A binder for this site on a gammaproteobacterial lipid/polyisoprenoid-binding YceI-like domain-containing protein faces a mixed chemical problem: a largely helical surface sets greasy side chains beside asparagine amides and charges of both signs. All structures and outcomes here come from prediction rather than measurement, and real binding may differ.

Target sequence: MAVTGFGFPDKSYDVKDIVFSDYHIESDNGQLLNGRITINTLSVDASADKRNWDRNGEWSDAILKMRSTNLVNGLFRYFANNSKITAKVVAISPKQLDLIISINDISQNISLPYQITDGVLKATGSLELKDYSIDEALNVFATVCTYAWHRGKTWTDIKFDFSVPVVQSDCQ

Starting nanobody: QVQLQESGGGLVQPGGSLRLSCAASGDISPNALRGWYRQSPGKQRELVATIASNGAAVHVYSVKGRFTISRENAKNAWYLQMNSLKPEDTGVYYCHAYDQFSGESWGQGTQVTVSS

In silico complex, binder last:
Amino acid sequence: MAVTGFGFPDKSYDVKDIVFSDYHIESDNGQLLNGRITINTLSVDASADKRNWDRNGEWSDAILKMRSTNLVNGLFRYFANNSKITAKVVAISPKQLDLIISINDISQNISLPYQITDGVLKATGSLELKDYSIDEALNVFATVCTYAWHRGKTWTDIKFDFSVPVVQSDCQ
Amino acid sequence: QVQLQESGGGLVQPGGSLRLSCAASGDISPNALRGWYRQSPGKQRELVATIASNGAAVHVYSVKGRFTISRENAKNAWYLQMNSLKPEDTGVYYCHAYDQFSGESWGQGTQVTVSS
Repeated sequence: MAVTGFGFPDKSYDVKDIVFSDYHIESDNGQLLNGRITINTLSVDASADKRNWDRNGEWSDAILKMRSTNLVNGLFRYFANNSKITAKVVAISPKQLDLIISINDISQNISLPYQITDGVLKATGSLELKDYSIDEALNVFATVCTYAWHRGKTWTDIKFDFSVPVVQSDCQ
Repeated sequence: QVQLQESGGGLVQPGGSLRLSCAASGDISPNALRGWYRQSPGKQRELVATIASNGAAVHVYSVKGRFTISRENAKNAWYLQMNSLKPEDTGVYYCHAYDQFSGESWGQGTQVTVSS
């Protein structure tokens, strides 16, 4: 699973490939339906997208490490449930995948289109962090990125992508 | 190079109050996040509250309505007012500062004990 965050007032700055190294997956007999993931947000690594603002150069390793520590110290440490987020697959239909996503102990239903290619399900979605009662944390986070990661604008909507191998009984 | 020193810990009865103070020596960025963490016996250090340069603050749910973080920029100091104390608030309280360039700074800790 990978997350994309956004900056700049025109939303032209993106940071892709934000990932988490500490997670746990549970499934009912390996099935996608009722599959659950728990993610420790404090395990974030936002250093993979090395592209600088003009997308032709790269940030230093020090700046890339700073990005992850800013997320931990400026945002994720303030989330309820010991900074863990969860998602559960609650329905699968031919056109969409239905999830319950819990952030800051607030649960929201999200429906995503998906594609299956060569036995791999791929889905892309977005969510609005303000819907999870984290306005105080977002206000704090806005002060952390003073060095123009976002040039005065940190967007609170995020994009996420995931891929999972599927068996024929999971979908059609 | 920033050193942080806590004061104001002690023993208090349930329902009582304490006020913790953190003094920073050396140059601390005006934009640094200032916070309080605590560590209960047998547990990991956990956030209690953080306050940003613009006054935005976060308090964890277990202390909302009881604890209040504040900062005094002129003195390079910040505070934790702890009211309606409970035995589960017992632990070592650490002041904390975070700046994206200089990183994290921690105090040595002050003991808070809530017991009858």

Numbering is sequential along each chain, with no antibody scheme. Each design modifies the parent sequence, meaning the best so far, and changes carry forward only where stated.

Y98E replaces a binder CDR3 tyrosine that hydrogen-bonds to target T69 and N70 and rests against N73. The variant is thought to leave the binder far less able to bind. No reliable pose emerges, plausibly because a short, charged side chain cannot supply both the ring's packing and the hydroxyl's reach.

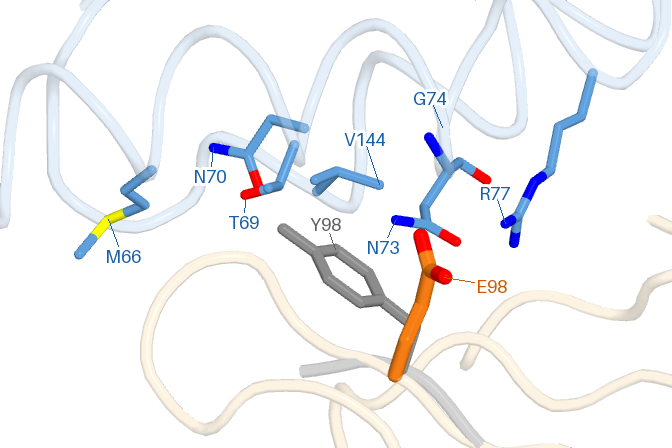
Y98E overlaid on the parent's pose near target T69, N70 and N73, with the old side chain gray, the new one orange and target residues blue. Dashes in these pictures mark polar contacts in a single prediction; the text follows the consensus of the predictions, so the two can differ.

L33F+T50K+F101V alters the binder's contacts with target V140 and V144 (from L33), Y78 (from T50), and M66 and Y147 (from F101). The design is predicted to underperform the parent sequence badly. It cannot be placed with confidence, and crowding, a buried charge or lost aromatic surface could each be responsible.

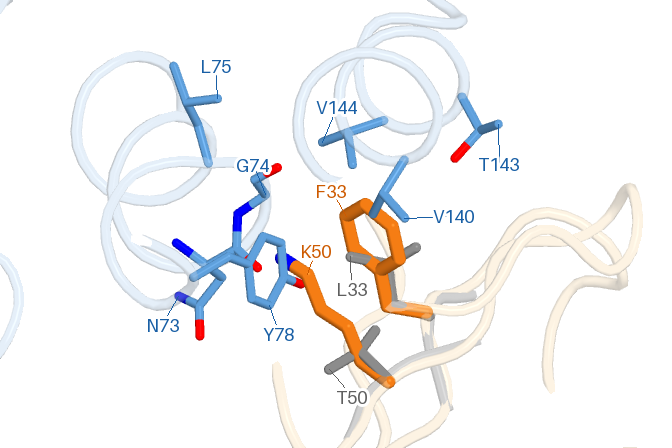
L33F and T50K near target Y78, V140 and V144.

E104H changes the CDR3 glutamate that forms a salt bridge with target R77. In this variant, the modelled interaction is greatly weakened. No dependable complex results, probably because a mostly neutral histidine cannot balance the arginine's charge.

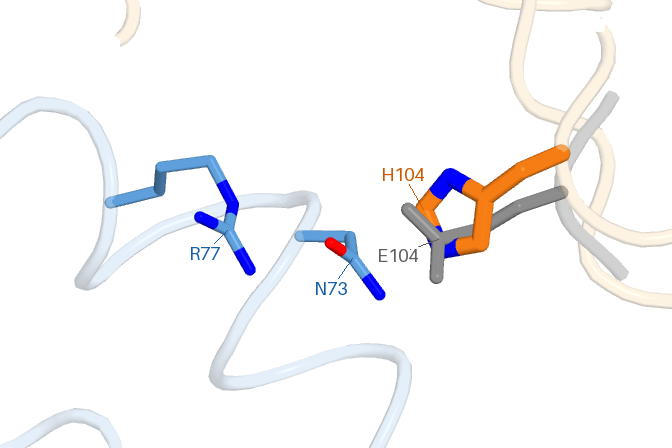
E104H beside target N73 and R77.

N54H+F101L+E104N affects binder N54 against target T143, F101 against M66 and Y147, and the E104 bridge to R77. Should these changes be made, recognition is expected to deteriorate sharply. The pose becomes uncertain; losing the charge pair again is a possible cause, though it is not isolated here.

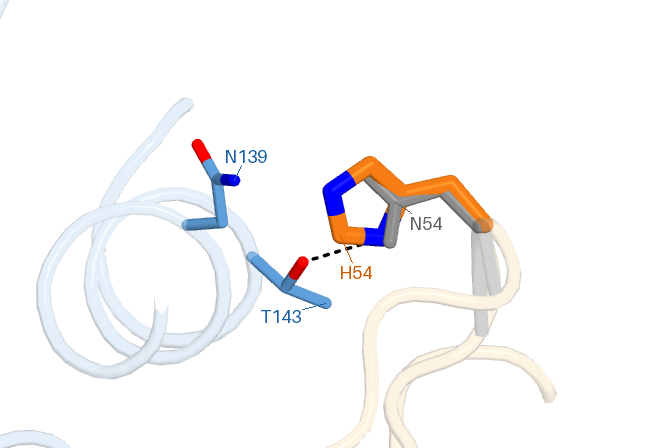
N54H beside target N139 and T143.

L33S+Y98T+E104D shortens the binder side chains that meet, respectively, the target's V140 and V144, its T69, N70 and N73, and its R77. The predicted effect on affinity is severely detrimental. No clear binding mode remains. Aspartate keeps the negative charge, but any of the three replacements may fall short of its partners.

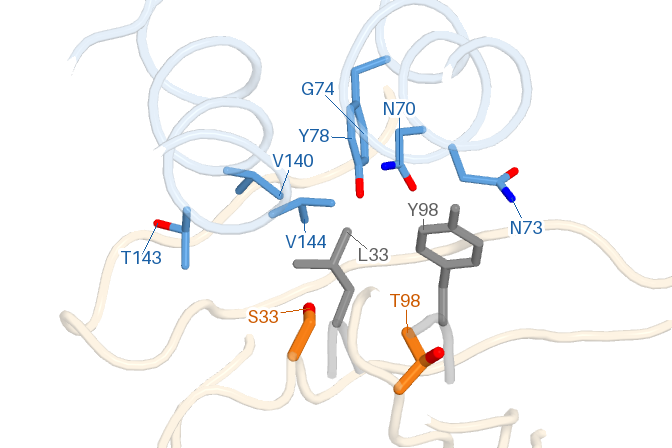
Y98T and L33S near target N70, N73, V140 and V144.

Q100Y replaces a CDR3 glutamine that hydrogen-bonds to target N70 and the backbone of V144. This is thought to leave the binder much less able to bind. Its placement is unreliable, suggesting that a bulky ring cannot stand in for a flexible amide that both donates and accepts hydrogen bonds.

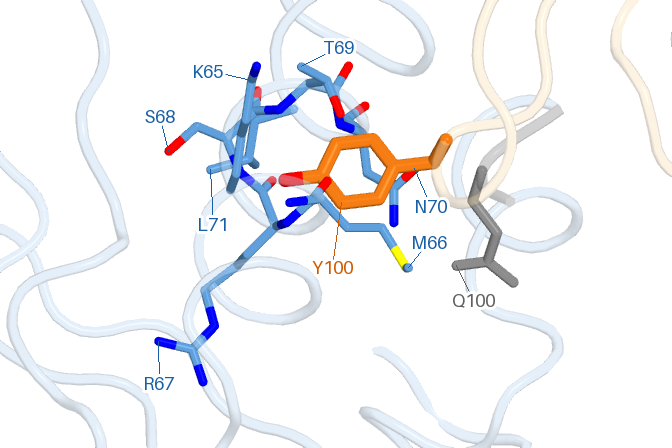
Q100Y overlaid on the parent's pose near target M66, T69 and N70.

L33I+R34M+H59Y changes binder L33, which lies against target V140 and V144, along with R34, which has no lasting contact, and H59, which grazes E136. The design is predicted to outperform the parent sequence, and takes its place. I33 meets the same valines, while M34 and Y59 have no steady partner. Binder N54 gains a hydrogen bond to the backbone of target N139, and binder V58 loses A137. The benefit may be indirect, through loop positioning, and cannot be assigned to one change.

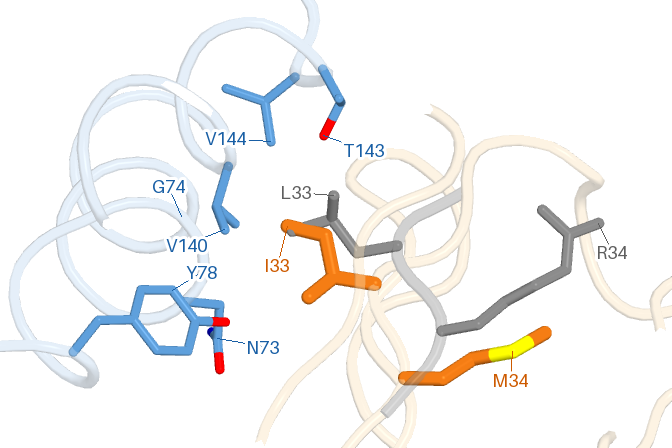
L33I and R34M near target Y78, V140 and V144.

Y98I puts a branched hydrocarbon where the binder's tyrosine engages target T69, N70 and N73. In this variant, the computed interaction is much weaker. No trustworthy pose is found, so hydrophobicity alone seems a poor substitute for a ring with a hydrogen-bonding tip.

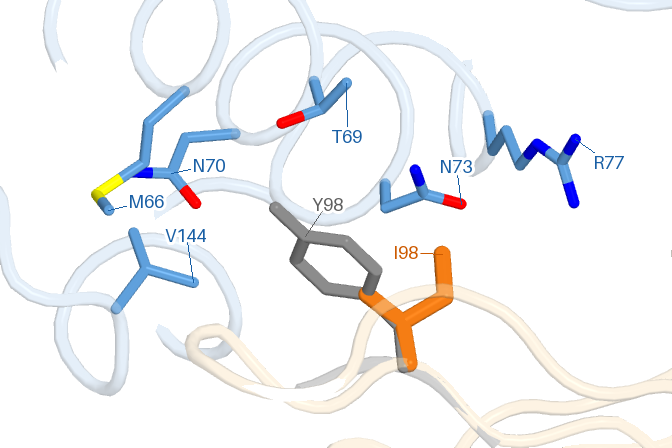
Y98I overlaid on the parent's pose near target T69, N70 and N73.

E104L makes the binder's salt-bridge partner for target R77 nonpolar. With this change, recognition is expected to deteriorate greatly. The complex is poorly defined, which, as with histidine, points to a need for the carboxylate.

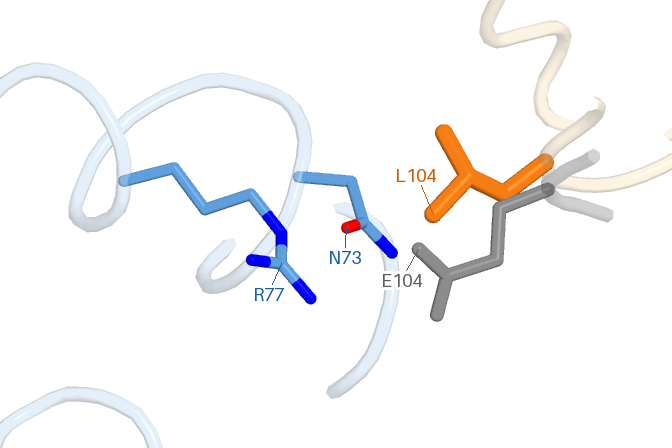
E104L beside target N73 and R77.

A32S+I33L+M34R adds a serine and restores two starting residues in CDR1. Of the three, only I33 steadily touches the target, at V140 and V144. Little or no effect on affinity is expected, and the parent sequence stays. L33 covers both valines and binder V58 picks up V140, while binder N54 loses N139 and T143. Leucine and isoleucine thus both look acceptable. Y59 is still present, but the added serine prevents a clean reading of its contribution.

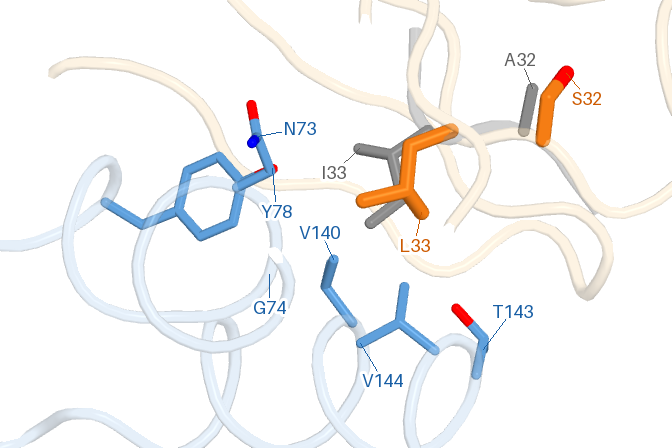
I33L and A32S near target V140, T143 and V144.

H96F replaces a CDR3 histidine that hydrogen-bonds to target R77. The variant is thought to be less able to bind. The binder adopts a different pose, with F96 against target I63 and M66. A ring without polar atoms cannot keep the hydrogen bond and may favor this greasier patch.

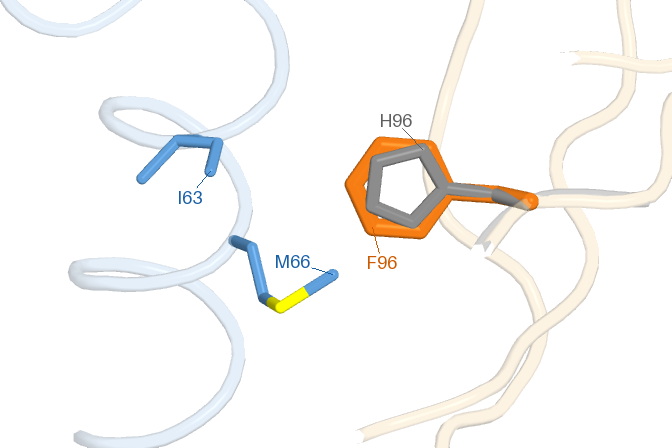
H96F near target I63 and M66, with the parent overlaid on the variant's pose.

A57T enlarges a CDR2 residue that only brushes target E136. The design is computed to outperform the parent sequence, and the change carries forward. T57 still only brushes E136, so the contacts do not explain the gain.

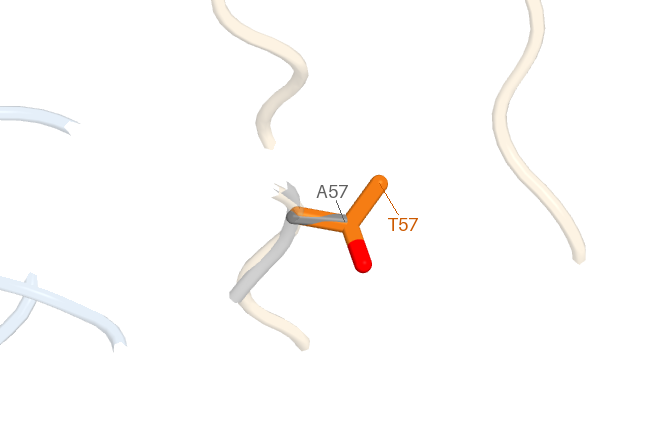
A57T, with no target residue near enough to draw.

I33V+H96L+F101I changes binder I33 against target V140, H96 at the fringe of N73 and R77, and F101 against M66. In this variant, the predicted interaction is greatly weakened. The binder sits differently: V33 meets target M66 and A148, L96 skims I63 and M66, and the I101 backbone hydrogen-bonds to R55. Both designs that replace H96 shift the pose, hinting that it helps orient the binder, although the other changes may contribute.

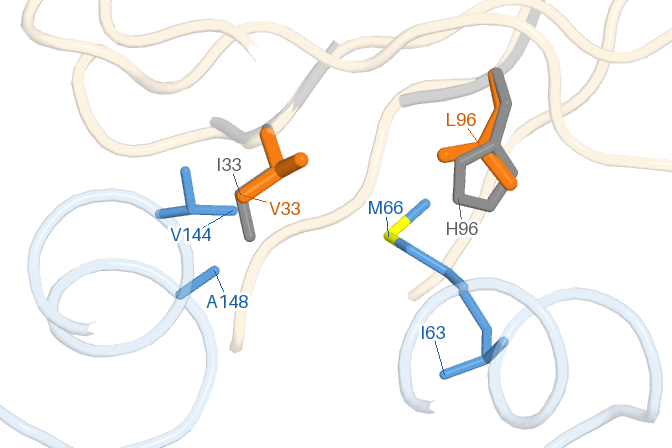
I33V and H96L near target I63, M66 and A148, with the parent overlaid on the variant's pose.

I33V+A52L+V58L reshapes the binder's hydrophobic patch, where I33 and A52 touch target V140, and V58 touches Y78 and E136. Should these changes be made, recognition is predicted to deteriorate. V33 reaches V140 and V144, L52 reaches V140 and T143, and L58 keeps only E136. Binder Q100 and E104 gain hydrogen bonds, but binder Y37 loses R77 and N54 loses N139 and T143. The redistributed bulk may lift parts of the binder away, outweighing the new bonds.

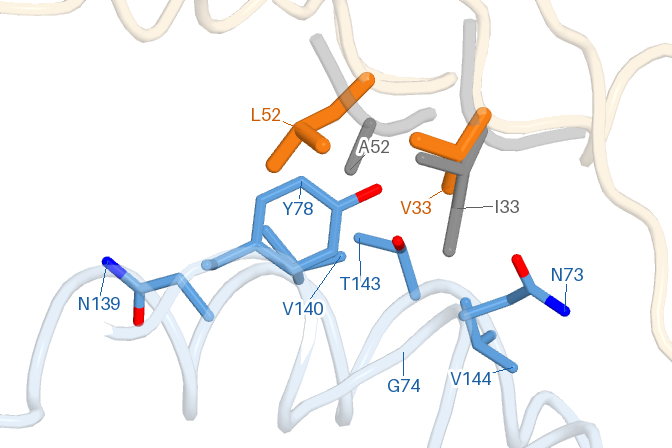
I33V and A52L near target V140, T143 and V144.

I33N places an amide where the binder's isoleucine rests on target V140. The expected effect on affinity is strongly detrimental. N33 hydrogen-bonds to target T143, and binder Q100 to the V144 backbone, but V140 loses its contacts with binder positions 33 and 56. The polar bonds probably cannot repay the lost hydrophobic packing and the cost of stripping water from the amide.

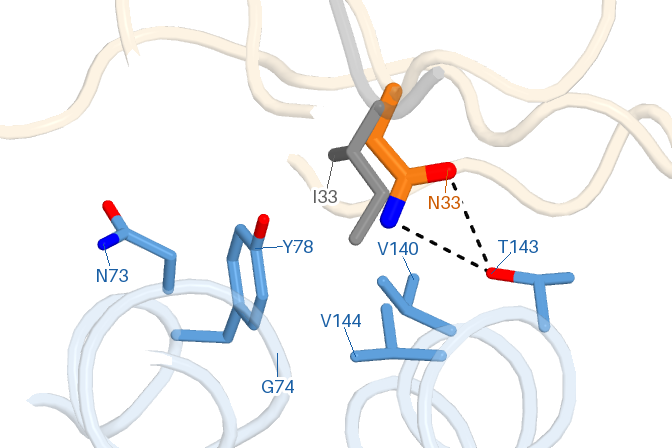
I33N near target V140, T143 and V144.

N54T+Q100W+E104S replaces the binder's partners for target N139 and T143 (N54), M66 and N70 (Q100), and R77 (E104). The variant is thought to leave the binder far less able to bind. No convincing pose remains. This fits the single changes at 100 and 104, though the three effects cannot be separated.

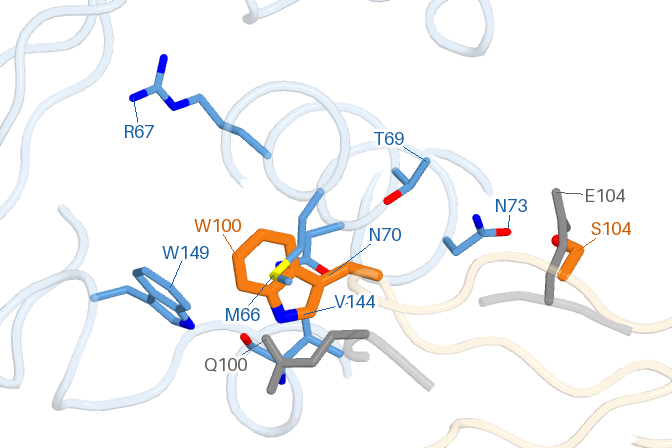
Q100W and E104S overlaid on the parent's pose near target M66, N70 and N73.

S53L+Y98S+Q100Y changes binder S53, in slight contact with target T143, together with Y98, which engages T69, N70 and N73, and Q100, which engages M66 and N70. The design is predicted to underperform the parent sequence by a wide margin. Its position on the target is unresolved, possibly because both hydrogen-bonding partners of N70 are replaced at once.

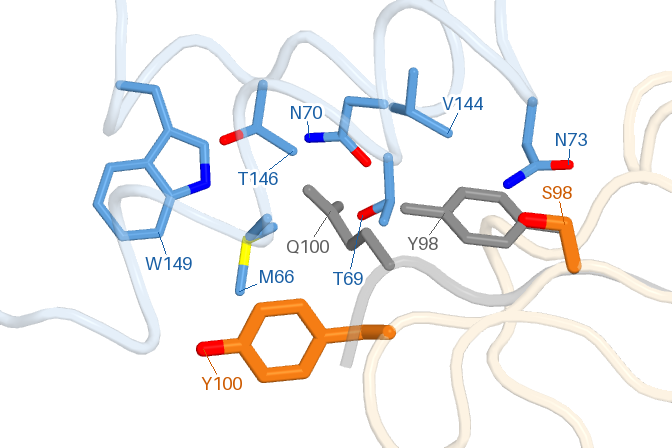
Q100Y and Y98S overlaid on the parent's pose near target T69, N70 and N73.

The best design overall carries L33I+R34M+A57T+H59Y. It is predicted to be far better than the starting nanobody, with a confidently modelled interface.

Final sequence: QVQLQESGGGLVQPGGSLRLSCAASGDISPNAIMGWYRQSPGKQRELVATIASNGATVYVYSVKGRFTISRENAKNAWYLQMNSLKPEDTGVYYCHAYDQFSGESWGQGTQVTVSS

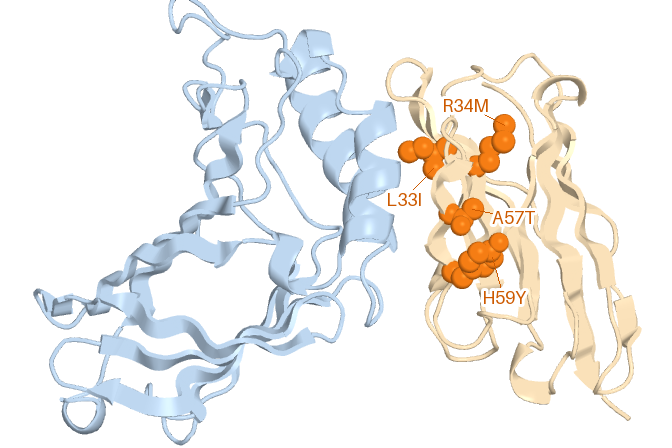
The final complex, with the target pale blue, the binder pale orange and the side chains changed by L33I+R34M+A57T+H59Y as orange spheres.

The predictions favor a binder whose CDR3 matches the target's polar groups: tyrosine at 98 for T69, N70 and N73, glutamine at 100 for N70, glutamate at 104 for R77, and histidine at 96 nearby. They also favor isoleucine or leucine at binder position 33 against target V140, with small alanines at 52 and 56 alongside. Other modelled contacts are not tested singly: binder F101 with target M66, binder L47, T50 and V58 with Y78, Y37 with R77, N54 with N139 and T143, and K64 with E136. Binder T57 and Y59 are worth keeping, though they make little or no direct contact. The predictions argue against removing the charge at 104, losing the tyrosine at 98, putting a large ring at 100, making 96 nonpolar or making 33 polar.